# Fitting a helical minibinder to the sigma factor RpoE

An oily surface lined with charges poses a chemical problem: a binder has to cover the hydrocarbon without stranding the charged groups beside it. This site on RpoE, the sigma-24 subunit of RNA polymerase from Proteinivoraceae, is such a surface. Its helices present Leu132, Tyr151, Leu180 and Leu186 among charged residues that include Asp125, Lys129, Arg150 and Arg179.

The target sequence: MEPLLEKKIVEGLKKRELSSFEEFIKAYQRDIYNIALRFLNNEQDALDVTQEIFIKVLKKIDSFQGNSKLSTWLYRITINTCKDYIKKHYKHNNIYIDKGIDGEEGEIFYQLPSEQGEPSLVLEDKLKKEVLYKSIEILEPDYKEVIILRYINQLSYGEIGEILNIPEGTVKSRLYRGRLNLAKLLKERELL

The starting design, a 64-residue minibinder that meets the site with two helices: MTPQEKIKLYDRKFVYYLFKLVAIVADMLKKGLDNPKLIKKDEKVVAKLEKTMKKLHEAEIAAN

Folding the sequences together gives this model.
Amino acid sequence: MEPLLEKKIVEGLKKRELSSFEEFIKAYQRDIYNIALRFLNNEQDALDVTQEIFIKVLKKIDSFQGNSKLSTWLYRITINTCKDYIKKHYKHNNIYIDKGIDGEEGEIFYQLPSEQGEPSLVLEDKLKKEVLYKSIEILEPDYKEVIILRYINQLSYGEIGEILNIPEGTVKSRLYRGRLNLAKLLKERELL
Amino acid sequence: MTPQEKIKLYDRKFVYYLFKLVAIVADMLKKGLDNPKLIKKDEKVVAKLEKTMKKLHEAEIAAN
Repeated sequence: MEPLLEKKIVEGLKKRELSSFEEFIKAYQRDIYNIALRFLNNEQDALDVTQEIFIKVLKKIDSFQGNSKLSTWLYRITINTCKDYIKKHYKHNNIYIDKGIDGEEGEIFYQLPSEQGEPSLVLEDKLKKEVLYKSIEILEPDYKEVIILRYINQLSYGEIGEILNIPEGTVKSRLYRGRLNLAKLLKERELL
Repeated sequence: MTPQEKIKLYDRKFVYYLFKLVAIVADMLKKGLDNPKLIKKDEKVVAKLEKTMKKLHEAEIAAN
């Protein structure tokens, strides 16, 4: 977002101008939803958290002093909200993750030749994607957040460090350990 | 290709490259974290992943 446009949006948000709020949502909704979706691996929860984040922006925008980019400040709220959501909803009685999906998806359906790729290759890609995102979902939050911010949102080590208030060296080491933990999970599922 | 077809393509490439990154760090466990060939390979795959996500974003904008 251009600095001049960002300044105008911040001023409008502080004044509670509807047009500025709509422009802010339009600019960030996709990025915020994608972070929440990869954090929670649940579309409805990601939608709910995305709405909660934008409400929090309205409550907190008066405290935004412009010492960081608006995006940095927003991503910090996003990560903290996702972490709090996990603690609240997954900490004590969340056993749905232990339930396997019924074997209905174990049947291989061959597609017509007009589709790209072989049917077995298409099924294998779909399974790999599902397992990858599931493995990211079950990572400890400190590893999950750096994986998402770096590889999905393409933020630099410095930007991630600013968002999470940690040194760049810590960002690098958490990324490395996060990838090691993913490797362990994927090996346990025989995908590596 | 249509924007929708590009979205499907680059989403598939993203998953492929992220799997490769995970596989590289598994090799680094076996061969050493300071292995220069694996470090160089890792940097190349990271660059491909970043390019893929840029293309995905561009396709998503074009679809809307």

All structures and binding effects here are predictions from modelled interfaces, not measurements. Each round makes one or more swaps in the running best and is compared with it.

## The charged end of helix 1

Round 1 makes the swap D11Y in the binder's first helix, and the result is a predicted loss. Asp11 forms a salt bridge with the target's Lys129, which a neutral, bulky tyrosine cannot reproduce. Losing that charge pair is a plausible cause, though the variant cannot be placed on the target reliably enough to show what the ring does. Asp11 stays.

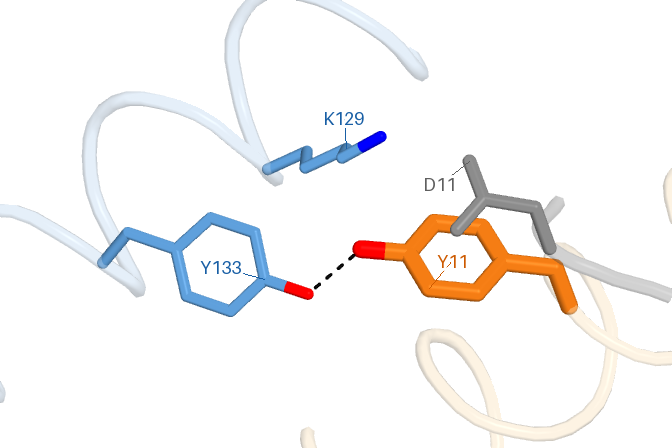
The D11Y swap near the target's Lys129 and Tyr133, with the old side chain in gray, the new one in orange and target residues in blue. Here and below, any dashes link polar atoms that lie close in one sampled model; the discussion ignores those that don't recur across predictions.

Next door, round 2 tries R12K, with essentially no predicted change. The binder's Arg12 pairs with the target's Asp125, and lysine makes the same salt bridge. Either long, positive side chain seems to serve, and the running best keeps arginine.

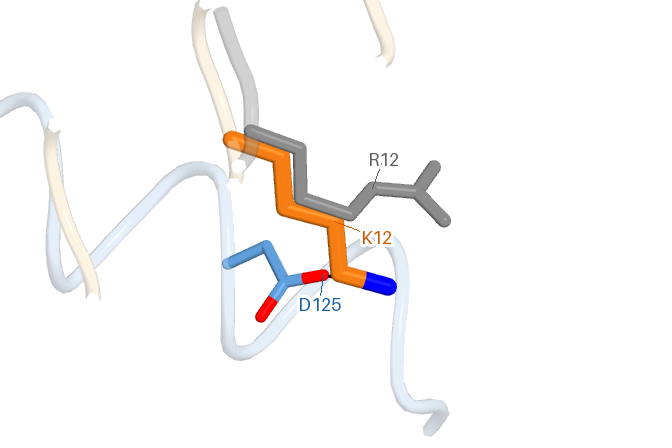
R12K beside the target's Asp125.

## Helix 2 and the interhelical loop

Round 3 combines V46Y and H57L on helix 2 for a predicted gain. The binder's Val46 only grazes the target's Arg150, whereas tyrosine lies against Arg150 and Tyr151 and hydrogen-bonds to the Arg150 backbone. Leu57 rests against the target's Arg30, where histidine had no lasting partner. The binder's Glu50 gives up its salt bridge with Arg150 and leans on the target's Gln154. Both swaps add contact, so neither can take sole credit, and both enter the running best.

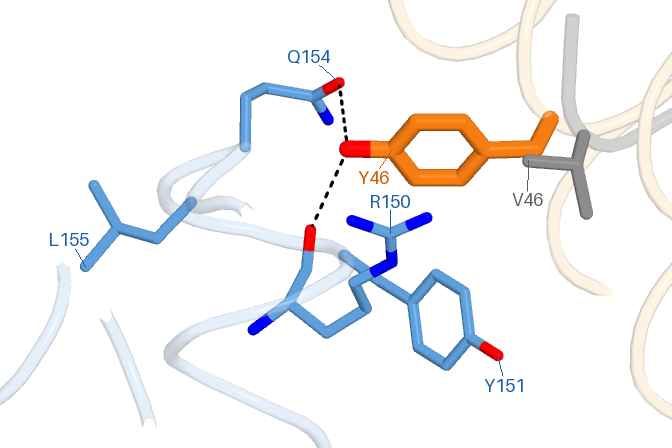
V46Y among the target's Arg150, Tyr151, Gln154 and Leu155.

In round 4, D11A and L33I together are computed to be strongly unfavorable. Alanine removes the carboxylate that pairs with the target's Lys129. Isoleucine reshapes the binder's loop residue 33, where leucine touches the target's Tyr176. No dependable binding geometry emerges, and the pair is dropped. The missing charge would fit round 1, but the loop swap may contribute too.

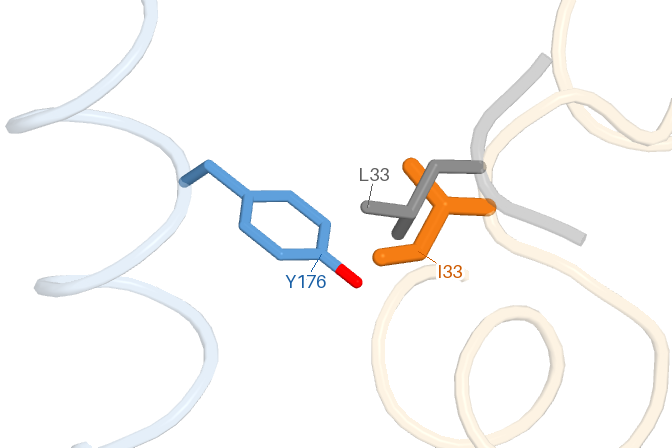
L33I next to the target's Tyr176.

## The hydrophobic middle

Round 5 brings L18P, Y46H and E60K, and a large predicted loss. The binder's Leu18 normally sits between the target's Leu132 and Tyr151, and proline there lacks the amide hydrogen that helix 1 needs. On helix 2, histidine offers Arg150 and Tyr151 a smaller ring than Tyr46, while Lys60 replaces the salt bridge to the target's Arg30 with a like charge. Any of these could hurt, and the modelled placement is too uncertain to separate them. None is kept.

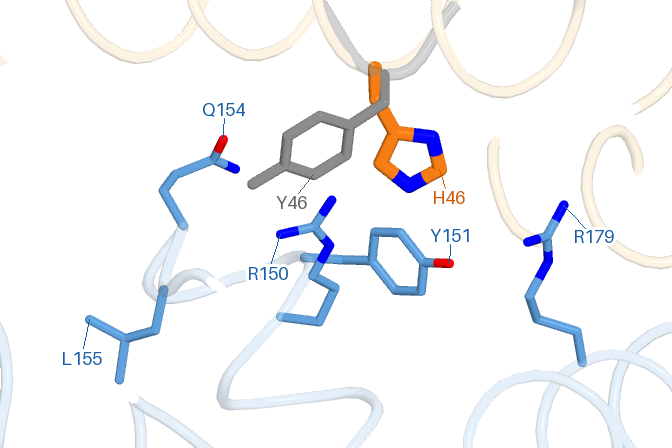
Y46H, with the variant laid onto the earlier design's pose, near the target's Arg150, Tyr151 and Gln154.

F19V and Y46I, in round 6, are computed to be unfavorable. Phe19 on helix 1 spreads across the target's Lys128, Leu132, Leu186 and Leu191, and valine has far less reach. Isoleucine at binder position 46 lacks a hydroxyl to offer the target's Arg150 backbone. Lost contact on both helices is a reasonable guess, but the variant has no well-defined placement to confirm it. It is discarded.

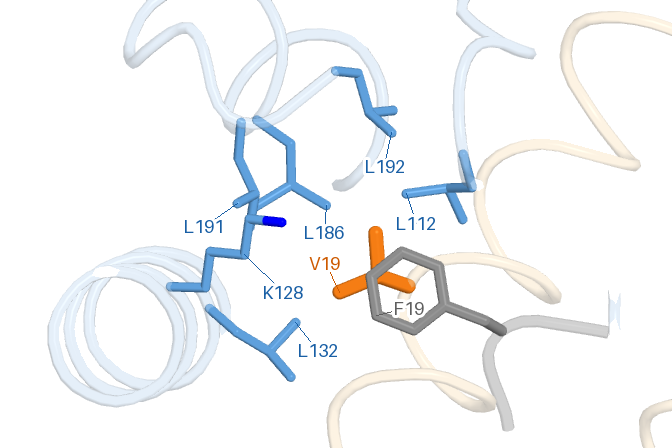
F19V facing the target's Lys128, Leu132, Leu186 and Leu191.

Round 7 pairs F14L with V25L on helix 1, and the predicted loss is large. The binder's Phe14 contacts the target's Ile152, while Val25 nestles against Tyr176, Arg179 and Leu180. Both replacements are hydrophobic, so the trouble is probably shape: a flat ring goes missing in one place and a longer side chain arrives in the other. The complex cannot be modelled with confidence, and neither swap survives.

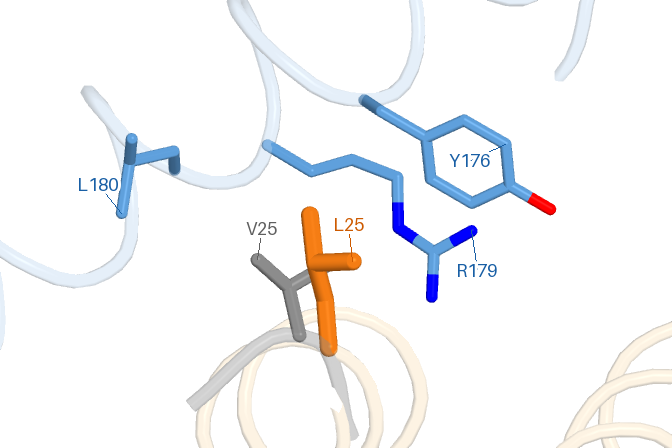
V25L beside the target's Tyr176, Arg179 and Leu180.

Round 8 tests V22E, Y46V and E60L, a set computed to be very unfavorable. Val22 on helix 1 meets the target's Leu182 and Ala183, a nonpolar spot where burying a carboxylate should be costly. The other swaps remove the binder's tyrosine from Arg150 and its glutamate from Arg30. With no trustworthy structure for the variant, the blame stays shared and the running best stands.

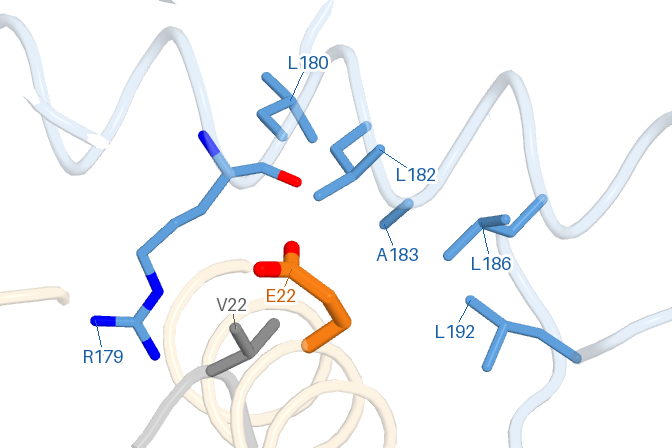
V22E near the target's Leu182, Ala183 and Leu186.

## Helix 1 along Tyr176, Arg179 and Leu180

Round 9 changes only L29E, near the end of helix 1, and gives a large predicted gain. Glutamate touches the target's Leu180 just as leucine did, and no new salt bridge appears. The binder's Lys30 even comes close to the like-charged Lys187 of the target. The contacts therefore do not explain the gain. One possibility is that a negative charge suits a target helix carrying Arg179 and Lys187. Glu29 joins the running best.

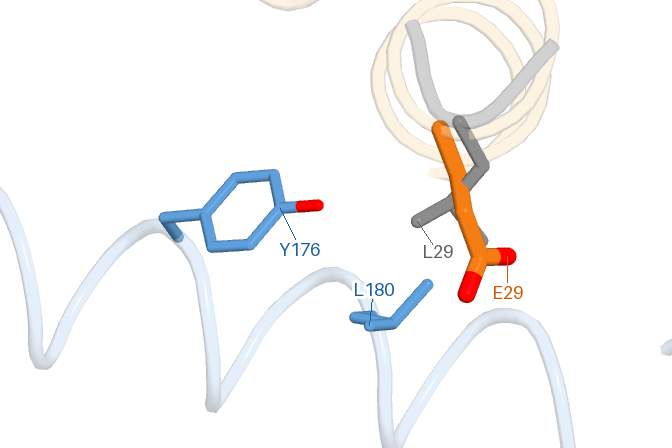
L29E beside the target's Tyr176 and Leu180.

The swaps in round 10 are F19I, V25A and L57Q, and together they are computed to be favorable. On helix 1, Ile19 keeps the target's Leu132 and Leu186 but releases Lys128 and Leu191, and Ala25 keeps Tyr176 and Arg179 but releases Leu180. On helix 2, Gln57 lies against Arg30 as leucine did.

Meanwhile, the binder's Val15 picks up the target's Lys128 and Leu132, and Glu50 gains a backbone hydrogen bond with Gln154. Smaller side chains may let helix 1 settle more comfortably, though no swap is isolated here. All three are carried forward.

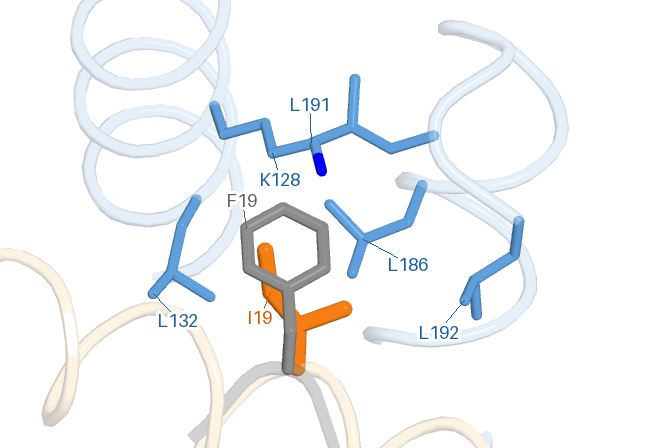
F19I among the target's Lys128, Leu132, Leu186 and Leu191.

Round 11 tries A25V, Y46V and Q57Y, producing a predicted loss. The binder's Val25 reaches the target's Leu180 again, and Tyr57 maintains the contact with Arg30. Val46, however, only brushes Arg150 and Tyr151 and cannot make tyrosine's hydrogen bond. The binder's Glu50 regains its Arg150 salt bridge but loses its bond with Gln154, and Phe14 leaves Tyr151. Reversing two earlier swaps is the likely cost, and the set is rejected.

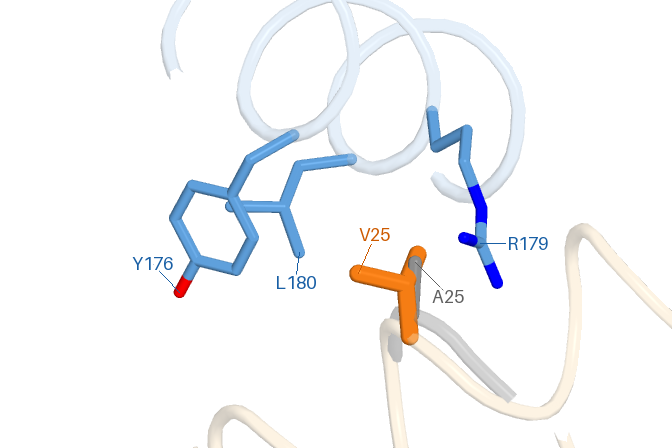
A25V against the target's Tyr176, Arg179 and Leu180.

With I24P in round 12 comes a predicted loss. Binder position 24 hardly meets the target's Arg179 as either residue, so the effect probably runs through proline's distortion of helix 1. Contacts shift accordingly: the binder's Ala25 and Met28 gain some nearby, while Phe14, Val15 and Ile19 lose the target's Tyr151, Lys128 and Leu186, respectively. Ile24 remains.

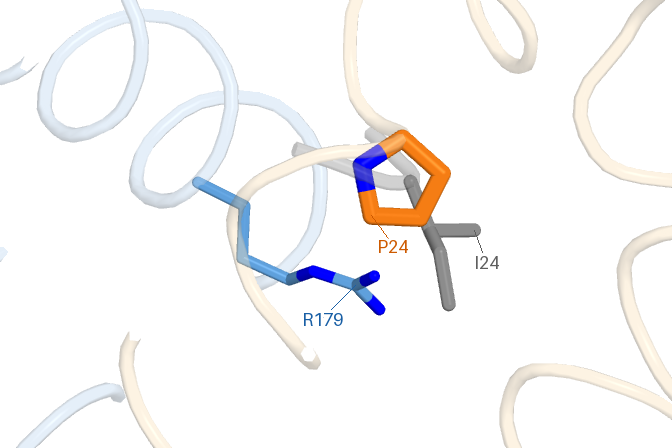
I24P near the target's Arg179.

## The edges around Arg30, Asp125 and Leu180

Round 13 introduces E60Q, which is computed to be about neutral. Near the end of helix 2, Glu60 forms a salt bridge with the target's Arg30, while glutamine makes only glancing contact. That bridge appears to be worth little, perhaps because water competes for charges at the edge of an interface. The running best retains Glu60.

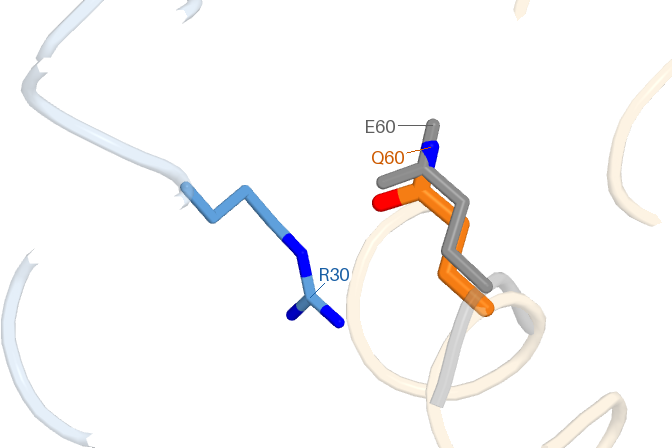
E60Q beside the target's Arg30.

R12E, E29R and L49F make up round 14, and the outcome is a steep predicted loss. The binder's Glu12 now faces the target's Asp125 with a like charge. Arg29 still touches Leu180 but reverses the charge introduced in round 9. Phe49 on helix 2 keeps leucine's contact with Tyr151, without the backbone hydrogen bond to Gln154.

The whole binder shifts, pulling Ile19 off the target's Leu132 and Leu186 and breaking Tyr46's hydrogen bond. The charge reversals are natural suspects, although the bulkier residue 49 may share the blame. All are dropped.

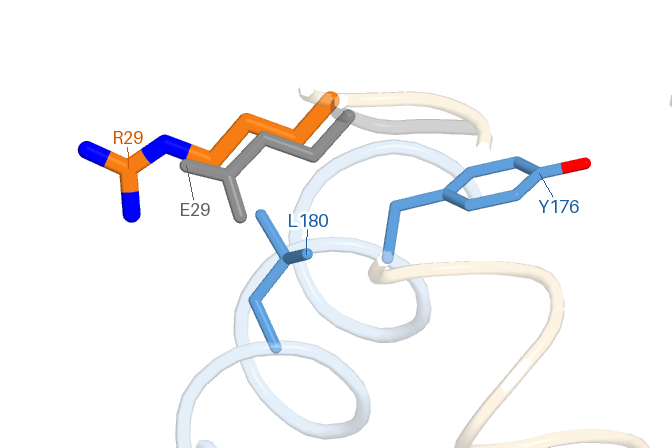
E29R near the target's Tyr176 and Leu180.

Round 15 takes Q57Y on its own, and the prediction is little changed. Tyrosine rests against the target's Arg30 as glutamine does, while the binder's Leu49 and Glu50 lose their backbone hydrogen bonds with Gln154 at no evident cost. This suggests that the loss in round 11 came from binder position 25, position 46 or both. Gln57 stays.

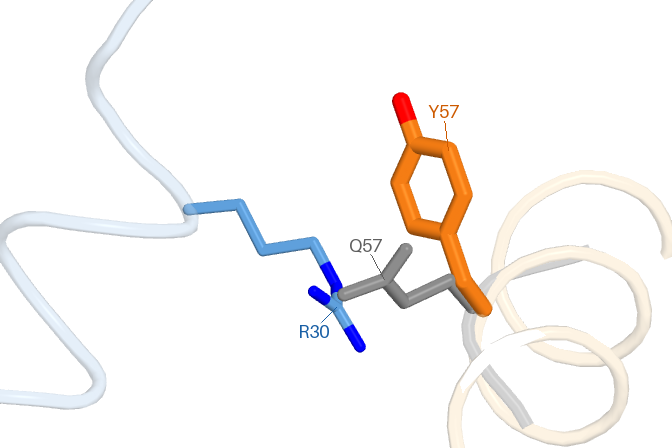
Q57Y against the target's Arg30.

In round 16, I24T and E29M on helix 1 are computed to be sharply unfavorable. Thr24 is as distant from the target's Arg179 as isoleucine, and Met29 preserves the Leu180 contact. Farther off, the binder's Ile19 loses Leu186, and Tyr46 and Glu50 lose their hydrogen bonds to Arg150 and Gln154. Removing the negative charge would fit round 9, but threonine is also a poorer helix former. Neither swap is adopted.

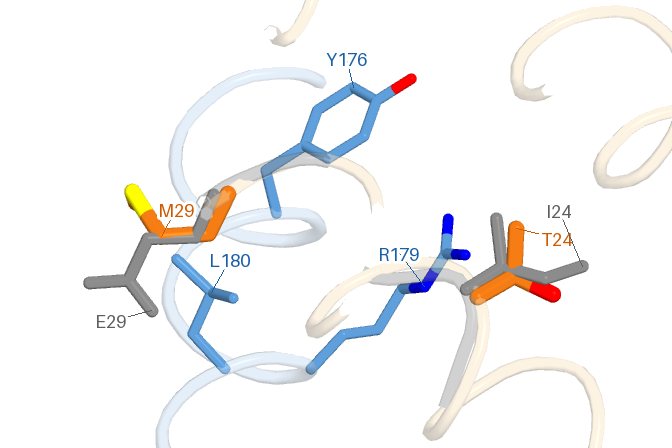
E29M and I24T alongside the target's Tyr176, Arg179 and Leu180.

## The faces opposite Gln154 and Tyr176

Round 17 shortens a helix 2 residue with M53V, for no appreciable predicted gain or loss. Valine touches the target's Gln154 just as methionine does. The binder's Phe14 gains Tyr133, Asp11 loses its nonpolar contact with Lys129, and the backbone hydrogen bonds with Gln154 disappear again. Methionine's length seems unnecessary, but the running best is left as it is.

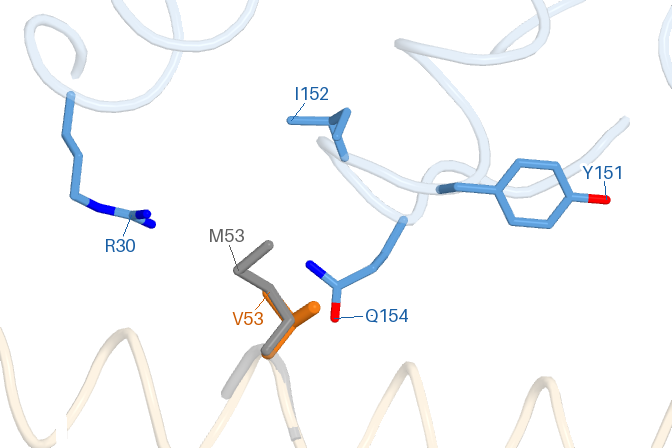
M53V near the target's Tyr151, Ile152 and Gln154.

Round 18 makes the single swap A25L, which brings a large predicted loss. Leucine adds the target's Leu180 to alanine's contacts with Tyr176 and Arg179, yet the binder's Phe14 loses Tyr151 and Ile19 loses Leu186. The extra bulk probably props helix 1 away from the surface, a reading consistent with rounds 7, 10 and 11. Ala25 is kept.

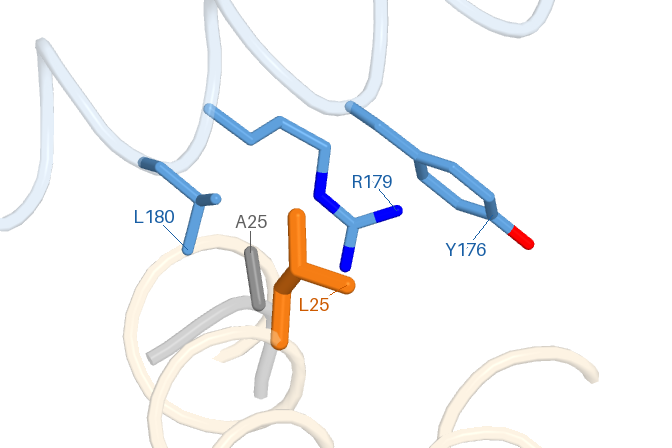
A25L beside the target's Tyr176, Arg179 and Leu180.

## What this surface asks of a binder

The best design overall comes from round 10 and differs from the start by F19I, V25A, L29E, V46Y and H57Q. Its interface is confidently modelled and represents a large predicted gain over the starting design.

Its sequence: MTPQEKIKLYDRKFVYYLIKLVAIAADMEKKGLDNPKLIKKDEKVYAKLEKTMKKLQEAEIAAN

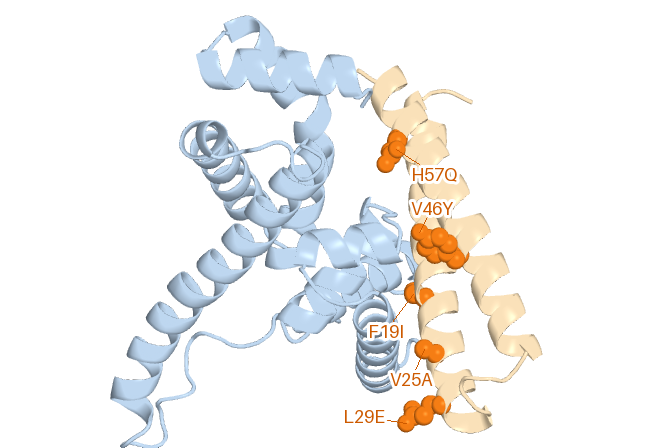
The whole final complex, with the target in pale blue, the binder in pale orange and side chains that differ from the start as orange spheres.

The predictions favor an unbroken helix 1 with a hydrophobic face. Binder residues Phe14, Val15, Leu18, Ile19, Leu21 and Val22 cover the target's Leu132, Tyr151, Ile152, Leu182 and Leu186. Position 25 does best small, as alanine, and position 29 as glutamate, which gives the clearest single-swap gain. They also favor Asp11 opposite the target's Lys129, with arginine or lysine at binder position 12 opposite Asp125.

On helix 2, the favored design has Tyr46 against the target's Arg150 and Tyr151, although that residue is never changed alone. The binder's Asp42 pairs with Arg179, an interaction left untested. Positions 53, 57 and 60 each tolerate a replacement with little predicted effect.

The computed results argue against proline in helix 1 and bulk at position 25. Less firmly, because these swaps come with others, they discourage a charge at 22, charge reversals at 12 and 29, and giving up the tyrosine at 46.